Designing a minibinder against an FHA domain from Atopobiaceae

Our target was an FHA domain-containing protein from Atopobiaceae, and we began with a 72-residue minibinder.

Target sequence: MLIDRQSGRTYTASAPRTVIGRERTPGGVVLHDPNVSRSHAELSHDGQGWRIRDLNSTNGTLVNDVDVDECPLRDGDLITLGLTNLEFREN

Starting design: SNLTARQREQLRTHFALARAAIERKARHFARQPGGRRAFERWLRGFSVRLFDDLEDQYGREAAIAVMRRLFQ

Folding the sequences together gives this model.
């Protein structure tokens, strides 16, 4: 589950993969933020946990304020895409 | 001009975030052997992605204007 820290809005990550971006995709999360790429990042479950991967986005994907290409996610991690801040929650 | 006041504000934000991304990547690559070449390669890709995003949202003229400010 992803929680927008500014609005409180929630989004559900769909196994096995969830694309996060400005553009609608089947089962994806759509962010209405002009600074988010059309297909910005992807959440996936690799059998051990959730991971986030940057999809060659324009402004990059930050996890806890660090640029990442791909990394594992832990409950409470802060994901930044454009001006949007999402808290990752496993449950 | 075809741009609304909201769109002009959004373009200022795009410019600010683009500058920030460039600065972060410049610092990142400066810590690496061969980092200048890697940064230049990244910057070329970044420029294409930024232009495509801006053109899609605001049209070609606005995209060109932002790119000119960033790189000139």
């Amino acid at each position: 589950m992803l929680i927008d820290r500014q609005s409180g809005r929630t989004y559900t990550a769909s196994a096995p993969r969830t694309v996060i971006g400005r553009e609608r995709t089947p089962g994806g999360v759509v962010l209405h933020d002009p600074n988010v790429s059309r297909s910005h990042a992807e959440l996936s479950h690799d059998g051990q946990g959730w991971r986030i991967r940057d999809l060659n986005s324009t402004n990059g994907t930050l996890v806890n304020d660090v640029d990442v290409d791909e990394c594992p996610l832990r409950d409470g991690d802060l994901i930044t895409l454009g001006l949007t801040n999402l808290e990752f929650r496993e449950n | 001009s075809n741009l609304t006041a909201r769109q002009r504000e959004q373009l200022r934000t795009h410019f600010a975030l683009a500058r920030a991304a460039i600065e972060r990547k410049a610092r990142h690559f400066a810590r690496q052997p061969g980092g200048r070449r890697a940064f230049e390669r990244w910057l070329r890709g970044f420029s294409v992605r930024l232009f495509d995003d801006l053109e899609d949202q605001y049209g070609r003229e606005a995209a060109i204007a932002v790119m000119r400010r960033l790189f000139q």

The design laid two helices across the target's loops. On the first, His14 and Leu17 sat against the target's Asn35, and Arg24 reached its Asn59 and Asp67. On the second, Phe46 and Leu50 rested on the target's Thr58, while Asp53 and Asp56 paired with its Arg22 and Arg38.

Every structure and change in binding you will meet here was computed, and none was measured. Each mutant was built on the best design so far, the current lead. All mutations were in the binder.

Mutant 1. D53K replaced an aspartate that formed salt bridges with the target's Arg22 and Arg38 and hydrogen-bonded to its Thr58. It left the predicted hold on the target far looser, and we kept the starting design. No reliable pose emerged, probably because lysine brought a positive charge up against the arginines.

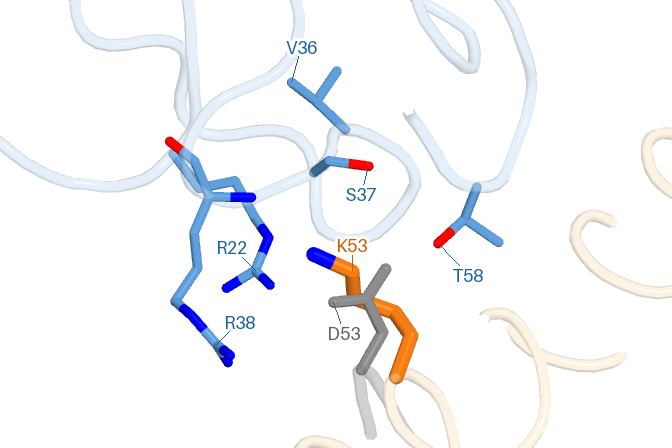
D53K near the target's Arg22, Arg38 and Thr58, with the old side chain gray, the new one orange and target residues blue. Each close-up shows one of several predicted models, with close polar atoms joined by dashes; a bond that most other predictions lack is treated as absent in the text.

Mutant 2. F46M changed a phenylalanine on the second helix that lay against the target's Thr58. With methionine introduced, predicted affinity rose, and this became the current lead. Met46 still covered Thr58, and the binder's Ala21 and Arg24 now met the target's Asn59 and Leu62, respectively, although its Arg49 lost a hydrogen bond to the target's Asn56. A flexible hydrophobic chain may have let the helices settle more closely than the rigid ring did.

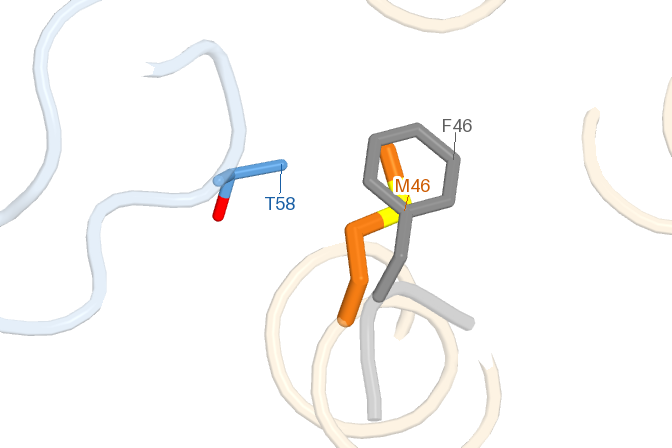
F46M beside the target's Thr58.

Mutant 3. H14R altered a histidine that nestled against the target's Pro34 and Asn35, hydrogen-bonding to the backbone of the former and to the latter. The current lead was predicted to remain the better binder. Arginine kept the Pro34 bond but lost the one to Asn35. The binder's Gln57 also let go of Pro34, and its Asp53 lost the bond to the target's Thr58, suggesting that the longer side chain unsettled its neighbors.

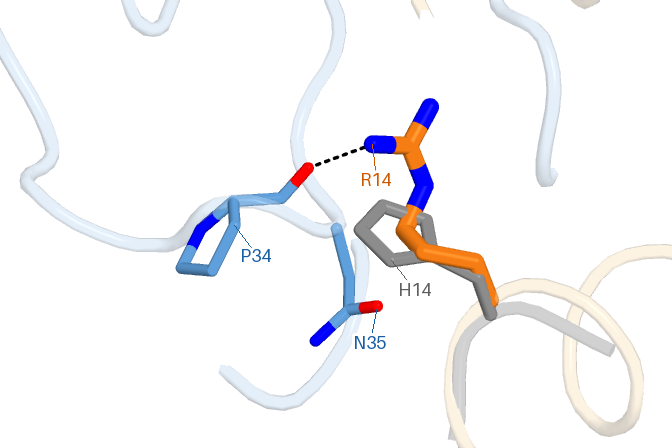
H14R with the target's Pro34 and Asn35.

Mutant 4. H28R changed a first-helix histidine that had no lasting contact with the target. The mutant was predicted to associate more readily, and it took over as the current lead. Arg28 formed salt bridges with the target's Asp67 and Asp69, and the binder's Lys25 gained one with Asp69. Arginine apparently had the reach and charge to engage this acidic patch.

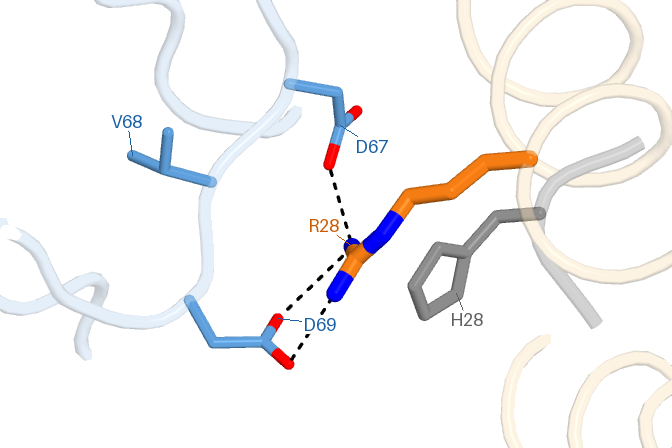
H28R with the target's Asp67, Val68 and Asp69.

Mutant 5. R28K and L50S came together, changing the arginine at the target's Asp67 and Asp69 and a leucine resting on its Thr58. Predicted affinity declined steeply, and neither was kept. The mutant had no dependable pose. Lysine preserves charge with less reach, while serine gives up hydrophobic bulk, but we could not separate their effects.

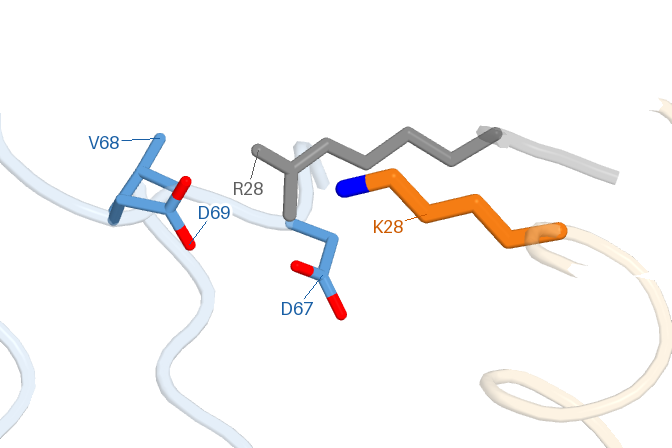
R28K near the target's Asp67 and Asp69, with the mutant overlaid on the earlier design's pose.

Mutant 6. A20Q lengthened a first-helix alanine that did not engage the target. The computed verdict was roughly neutral for binding, so the current lead stayed. Glutamine found no partner on the target either, which probably explains why it mattered so little.

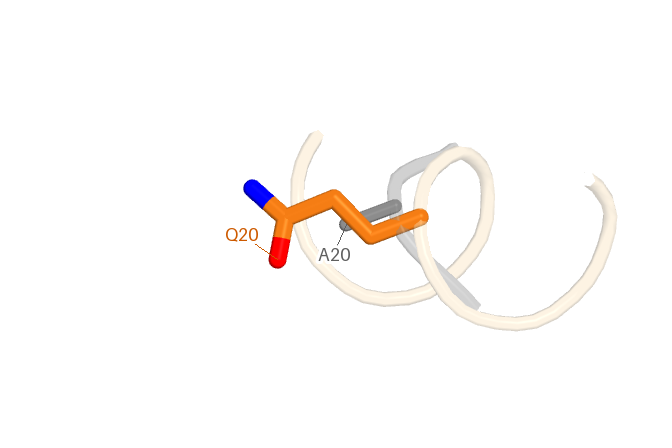
A20Q, with no target residue close enough to draw.

Mutant 7. F15H replaced a first-helix phenylalanine with no regular contact across the interface. It left the predicted grip looser and was set aside. His15 stayed clear of the target too, but neighboring His14 lost its packing against the target's Pro34 and its hydrogen bond to Asn35. Perhaps the phenylalanine had helped position that stretch of helix.

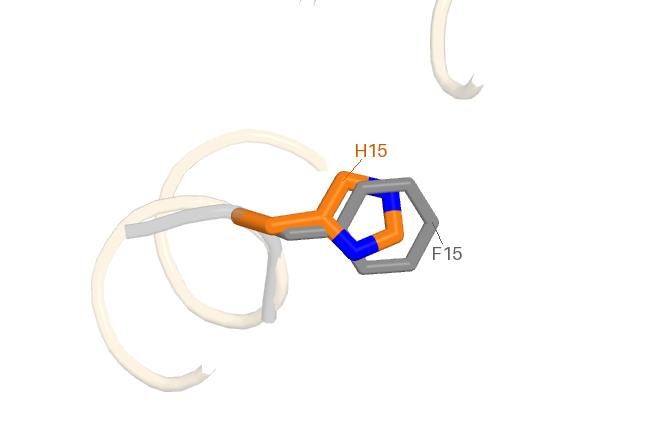
F15H, with no target residue near enough to be shown.

Mutant 8. D56N took the charge from an aspartate that, in the current lead, paired with the target's Arg38. With asparagine in place, predicted affinity fell, and we kept the aspartate. Asn56 of the binder only grazed Arg38. The two side chains are similar in shape, so charge was probably what counted.

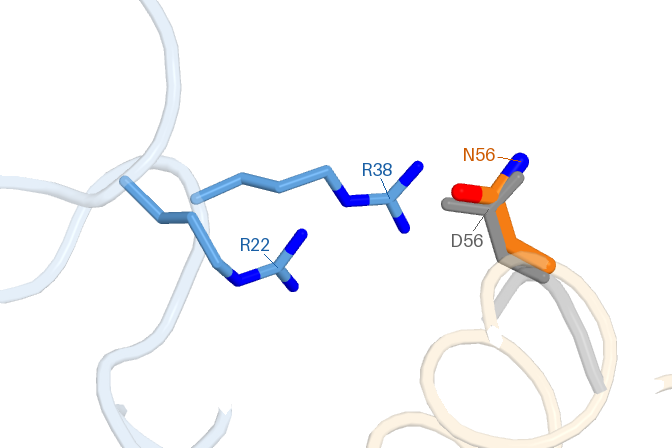
D56N with the target's Arg22 and Arg38.

Mutant 9. T4S changed a loop threonine that did not engage the target, and L17I changed a leucine lying against the target's Asn35, Gly82 and Leu83. This mutant was predicted to outperform the current lead, so both mutations were carried forward. Ser4 made no lasting contact, while Ile17 kept Asn35 and Leu83 and traded Gly82 for Asn59. Isoleucine's branching may suit that hollow, though neither mutation was tried alone.

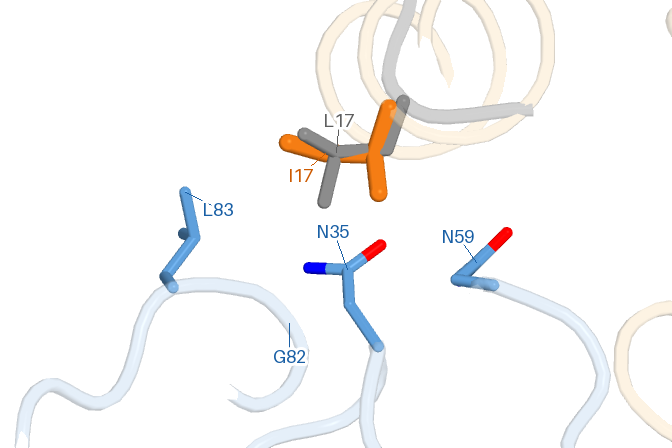
L17I among the target's Asn35, Asn59, Gly82 and Leu83.

Mutant 10. K25E reversed the charge of a lysine paired with the target's Asp67 and Asp69, and W42Y replaced a tryptophan that just brushed its Thr58. The mutant was predicted to associate far less readily and was dropped. It had no convincing pose. Glutamate could have been repelled by the aspartates, and losing tryptophan could have disturbed the binder's own packing; either or both may have been responsible.

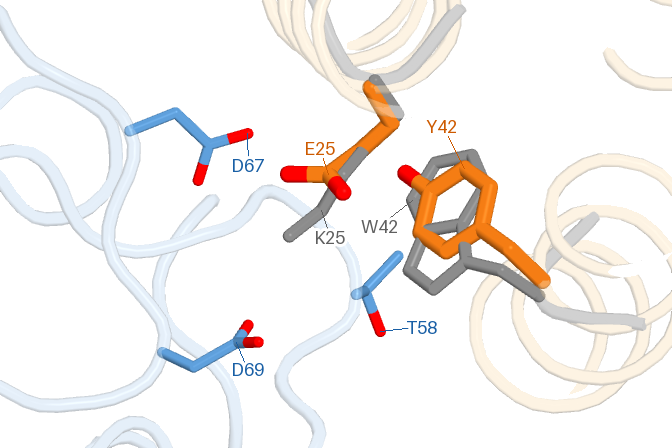
K25E and W42Y near the target's Thr58, Asp67 and Asp69, superimposed on the earlier design's pose.

Mutant 11. R24Q shortened an arginine that now hydrogen-bonded to the backbone of the target's Asn59 and leaned on its Leu62. Predicted affinity declined, so arginine stayed. Gln24 only skimmed the target's Leu62 and Asp65, probably lacking the reach for the backbone bond. A new bond from the binder's Arg49 to the backbone of the target's Ser57 evidently did not compensate.

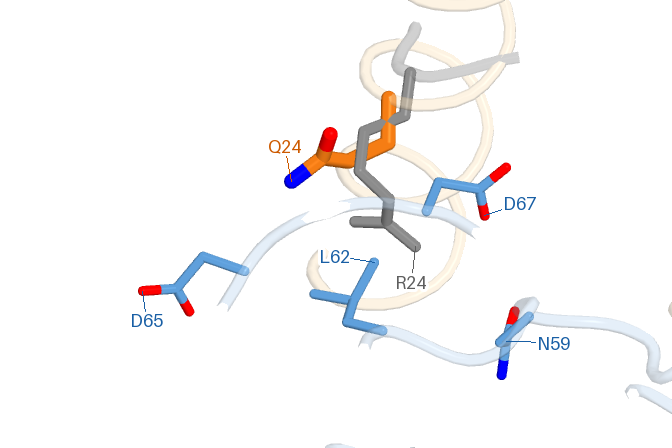
R24Q with the target's Asn59, Leu62, Asp65 and Asp67.

Mutant 12. M46P put proline in place of the methionine covering the target's Thr58. It was computed to be strongly destabilizing for binding and was not kept. No trustworthy pose was found. Proline cannot donate the backbone hydrogen bond a helix needs, so it may have distorted the second helix as well as uncovering Thr58.

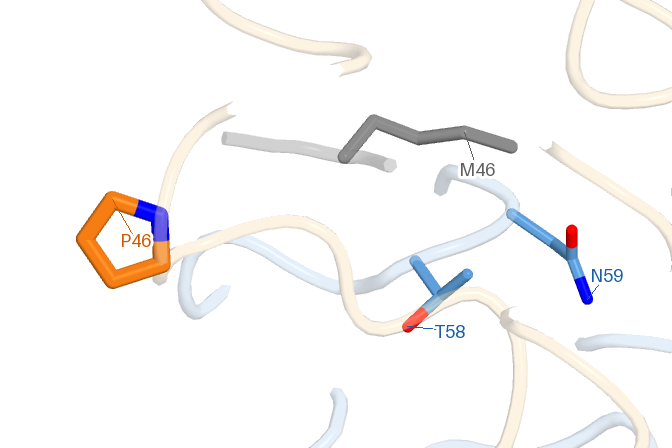
M46P near the target's Thr58 and Asn59, with the mutant placed on the earlier design's pose.

Mutant 13. Q57Y replaced a glutamine that touched the target's Pro34 and hydrogen-bonded to its backbone, and Y58F changed a tyrosine at the fringe of that same proline. Together they left the predicted hold much looser, and we kept neither. Tyr57 lay against the target's Arg22 and Pro34 without the hydrogen bond, and Phe58 lost touch with the target. The binder's Arg49 again reached the backbone of the target's Ser57. The lost Pro34 bond was a plausible cause, but the mutations were not tested separately.

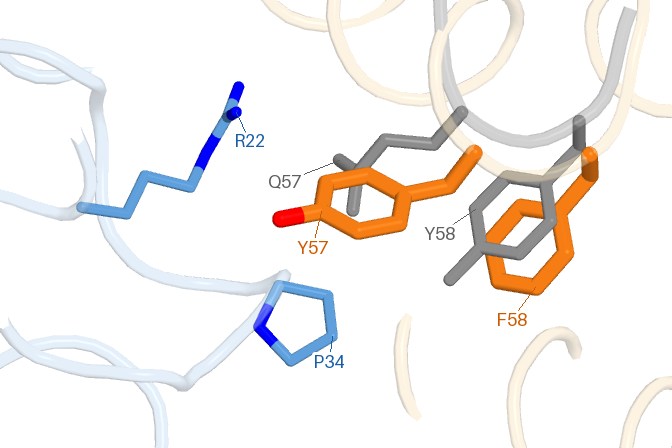
Q57Y and Y58F with the target's Arg22 and Pro34.

Mutant 14. I17R changed the isoleucine tucked among the target's Asn35, Asn59 and Leu83, while D53S changed the aspartate that engaged its Arg22, Arg38 and Thr58. With these introduced, predicted affinity fell sharply, and the current lead stood. The mutant could not be placed with confidence. Crowding a charge into a snug site or removing the salt bridges might each have been enough.

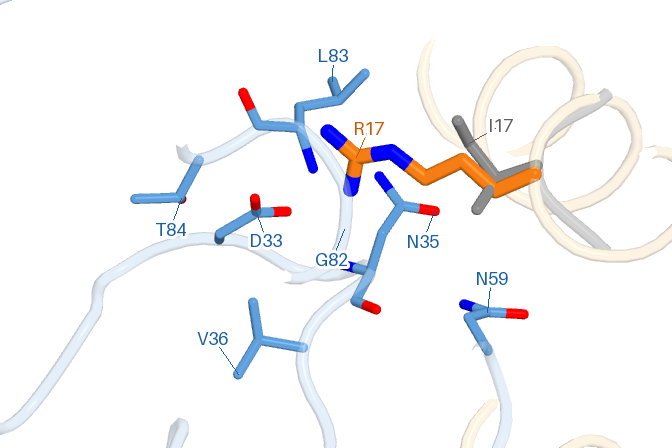
I17R near the target's Asn35, Asn59 and Leu83, with the mutant laid over the earlier design's pose.

Mutant 15. R28Y put an aromatic ring in place of the arginine paired with the target's Asp67 and Asp69. The current lead was predicted to remain by far the better binder. Tyr28, like the original histidine, made no lasting contact, and the binder's Lys25 no longer packed against Asp67. The binder's Asp52 and Gln57 did pick up the target's Arg38 and Arg22, respectively, but losing the positive charge seems to have outweighed that.

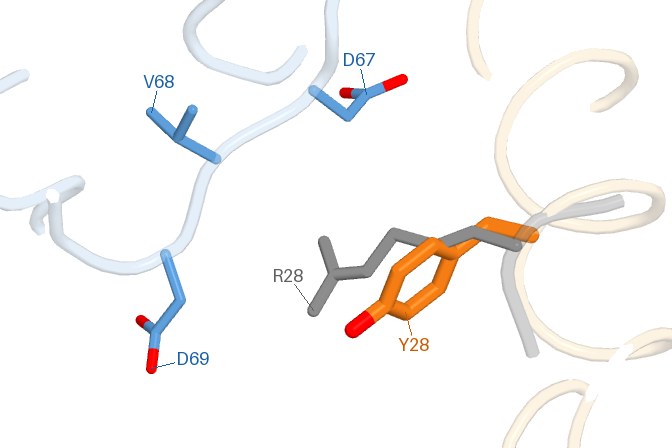
R28Y with the target's Asp67, Val68 and Asp69.

Mutant 16. A21R enlarged an alanine that sat against the target's Asn59. The mutant was predicted to associate much less readily, so alanine stayed. Yet Arg21 hydrogen-bonded to the backbone of the target's Ser57 and Thr58, touched Asn59 and Gly60, and formed a salt bridge with Asp67. Meanwhile the binder's Arg24 lost the target's Asn59 and Leu62, and its His14 no longer packed against Pro34. The bulky newcomer probably displaced contacts worth more than those it made.

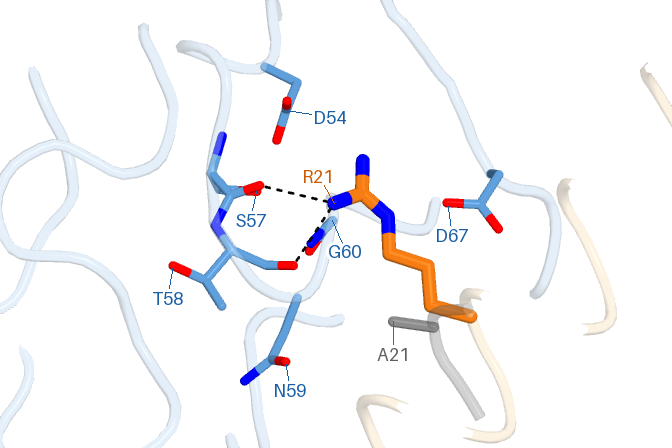
A21R among the target's Ser57, Thr58, Asn59, Gly60 and Asp67.

Mutant 17. M46S swapped the methionine on the target's Thr58 for a small polar residue. Predicted affinity declined greatly, and we kept methionine. Ser46 hardly reached Thr58. Taken with phenylalanine and proline, this suggested that the position needed hydrophobic bulk, preferably flexible, on an intact helix.

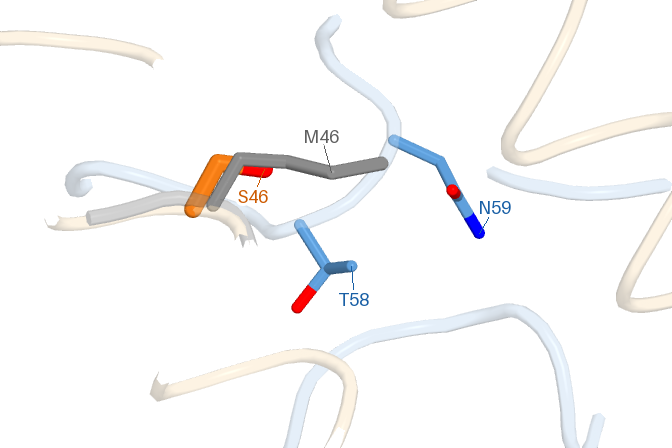
M46S with the target's Thr58 and Asn59.

Mutant 18. R49N shortened an arginine that lay along the target's Asn56 and, in the current lead, hydrogen-bonded to both its backbone and its side chain. The computed verdict was strongly destabilizing for binding, and the mutation was dropped. Asn49 kept only the backbone bond, and the binder's His14 lost its bond to the target's Asn35. Asparagine was probably too short to lie along Asn56 as arginine had.

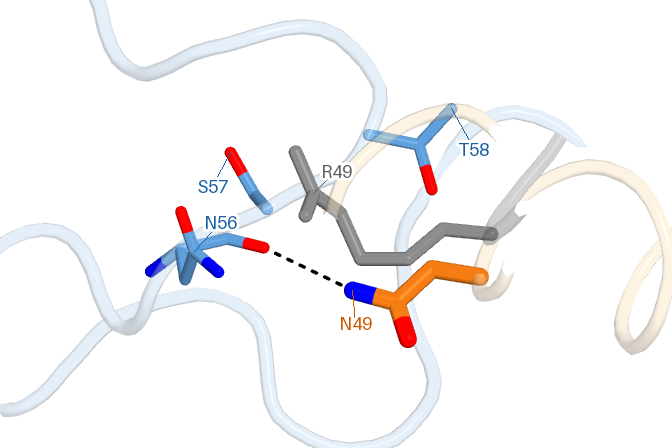
R49N with the target's Asn56, Ser57 and Thr58.

The best design overall was mutant 9, carrying T4S, L17I, H28R and F46M. It was predicted to bind far better than the starting design, with a confidently modelled interface.

Final design: SNLSARQREQLRTHFAIARAAIERKARRFARQPGGRRAFERWLRGMSVRLFDDLEDQYGREAAIAVMRRLFQ

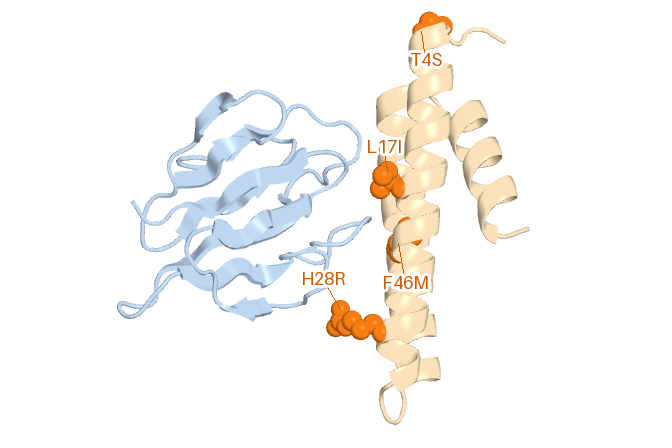
The whole final complex, with the target pale blue, the binder pale orange and side chains that differ from the start as orange spheres.

So what did this target want? The predictions favored complementary charges at separate patches: the binder's Asp53 and Asp56 at the target's arginine patch, Arg22 and Arg38, and its Lys25 and Arg28 facing the target's Asp67 and Asp69. Between them, they favored hydrophobic cover for the target's Thr58 from Met46 and Leu50, with Ile17 against the target's Leu83 and a small Ala21 against its Asn59. They also favored hydrogen bonders of suitable length: the binder's His14 and Gln57 at the target's Pro34–Asn35 loop, Arg24 at its Asn59 backbone, and Arg49 along its Asn56. The evidence for Ile17, Lys25, Leu50 and Gln57 was less direct, resting on contacts and paired mutations.

The predictions argued against reversing or removing those charges, shortening Arg24 or Arg49, putting serine or proline at binder position 46, and substituting arginine at 14 or 21, even where it offered new contacts. Away from the interface, they tolerated glutamine at binder position 20 but favored keeping Phe15.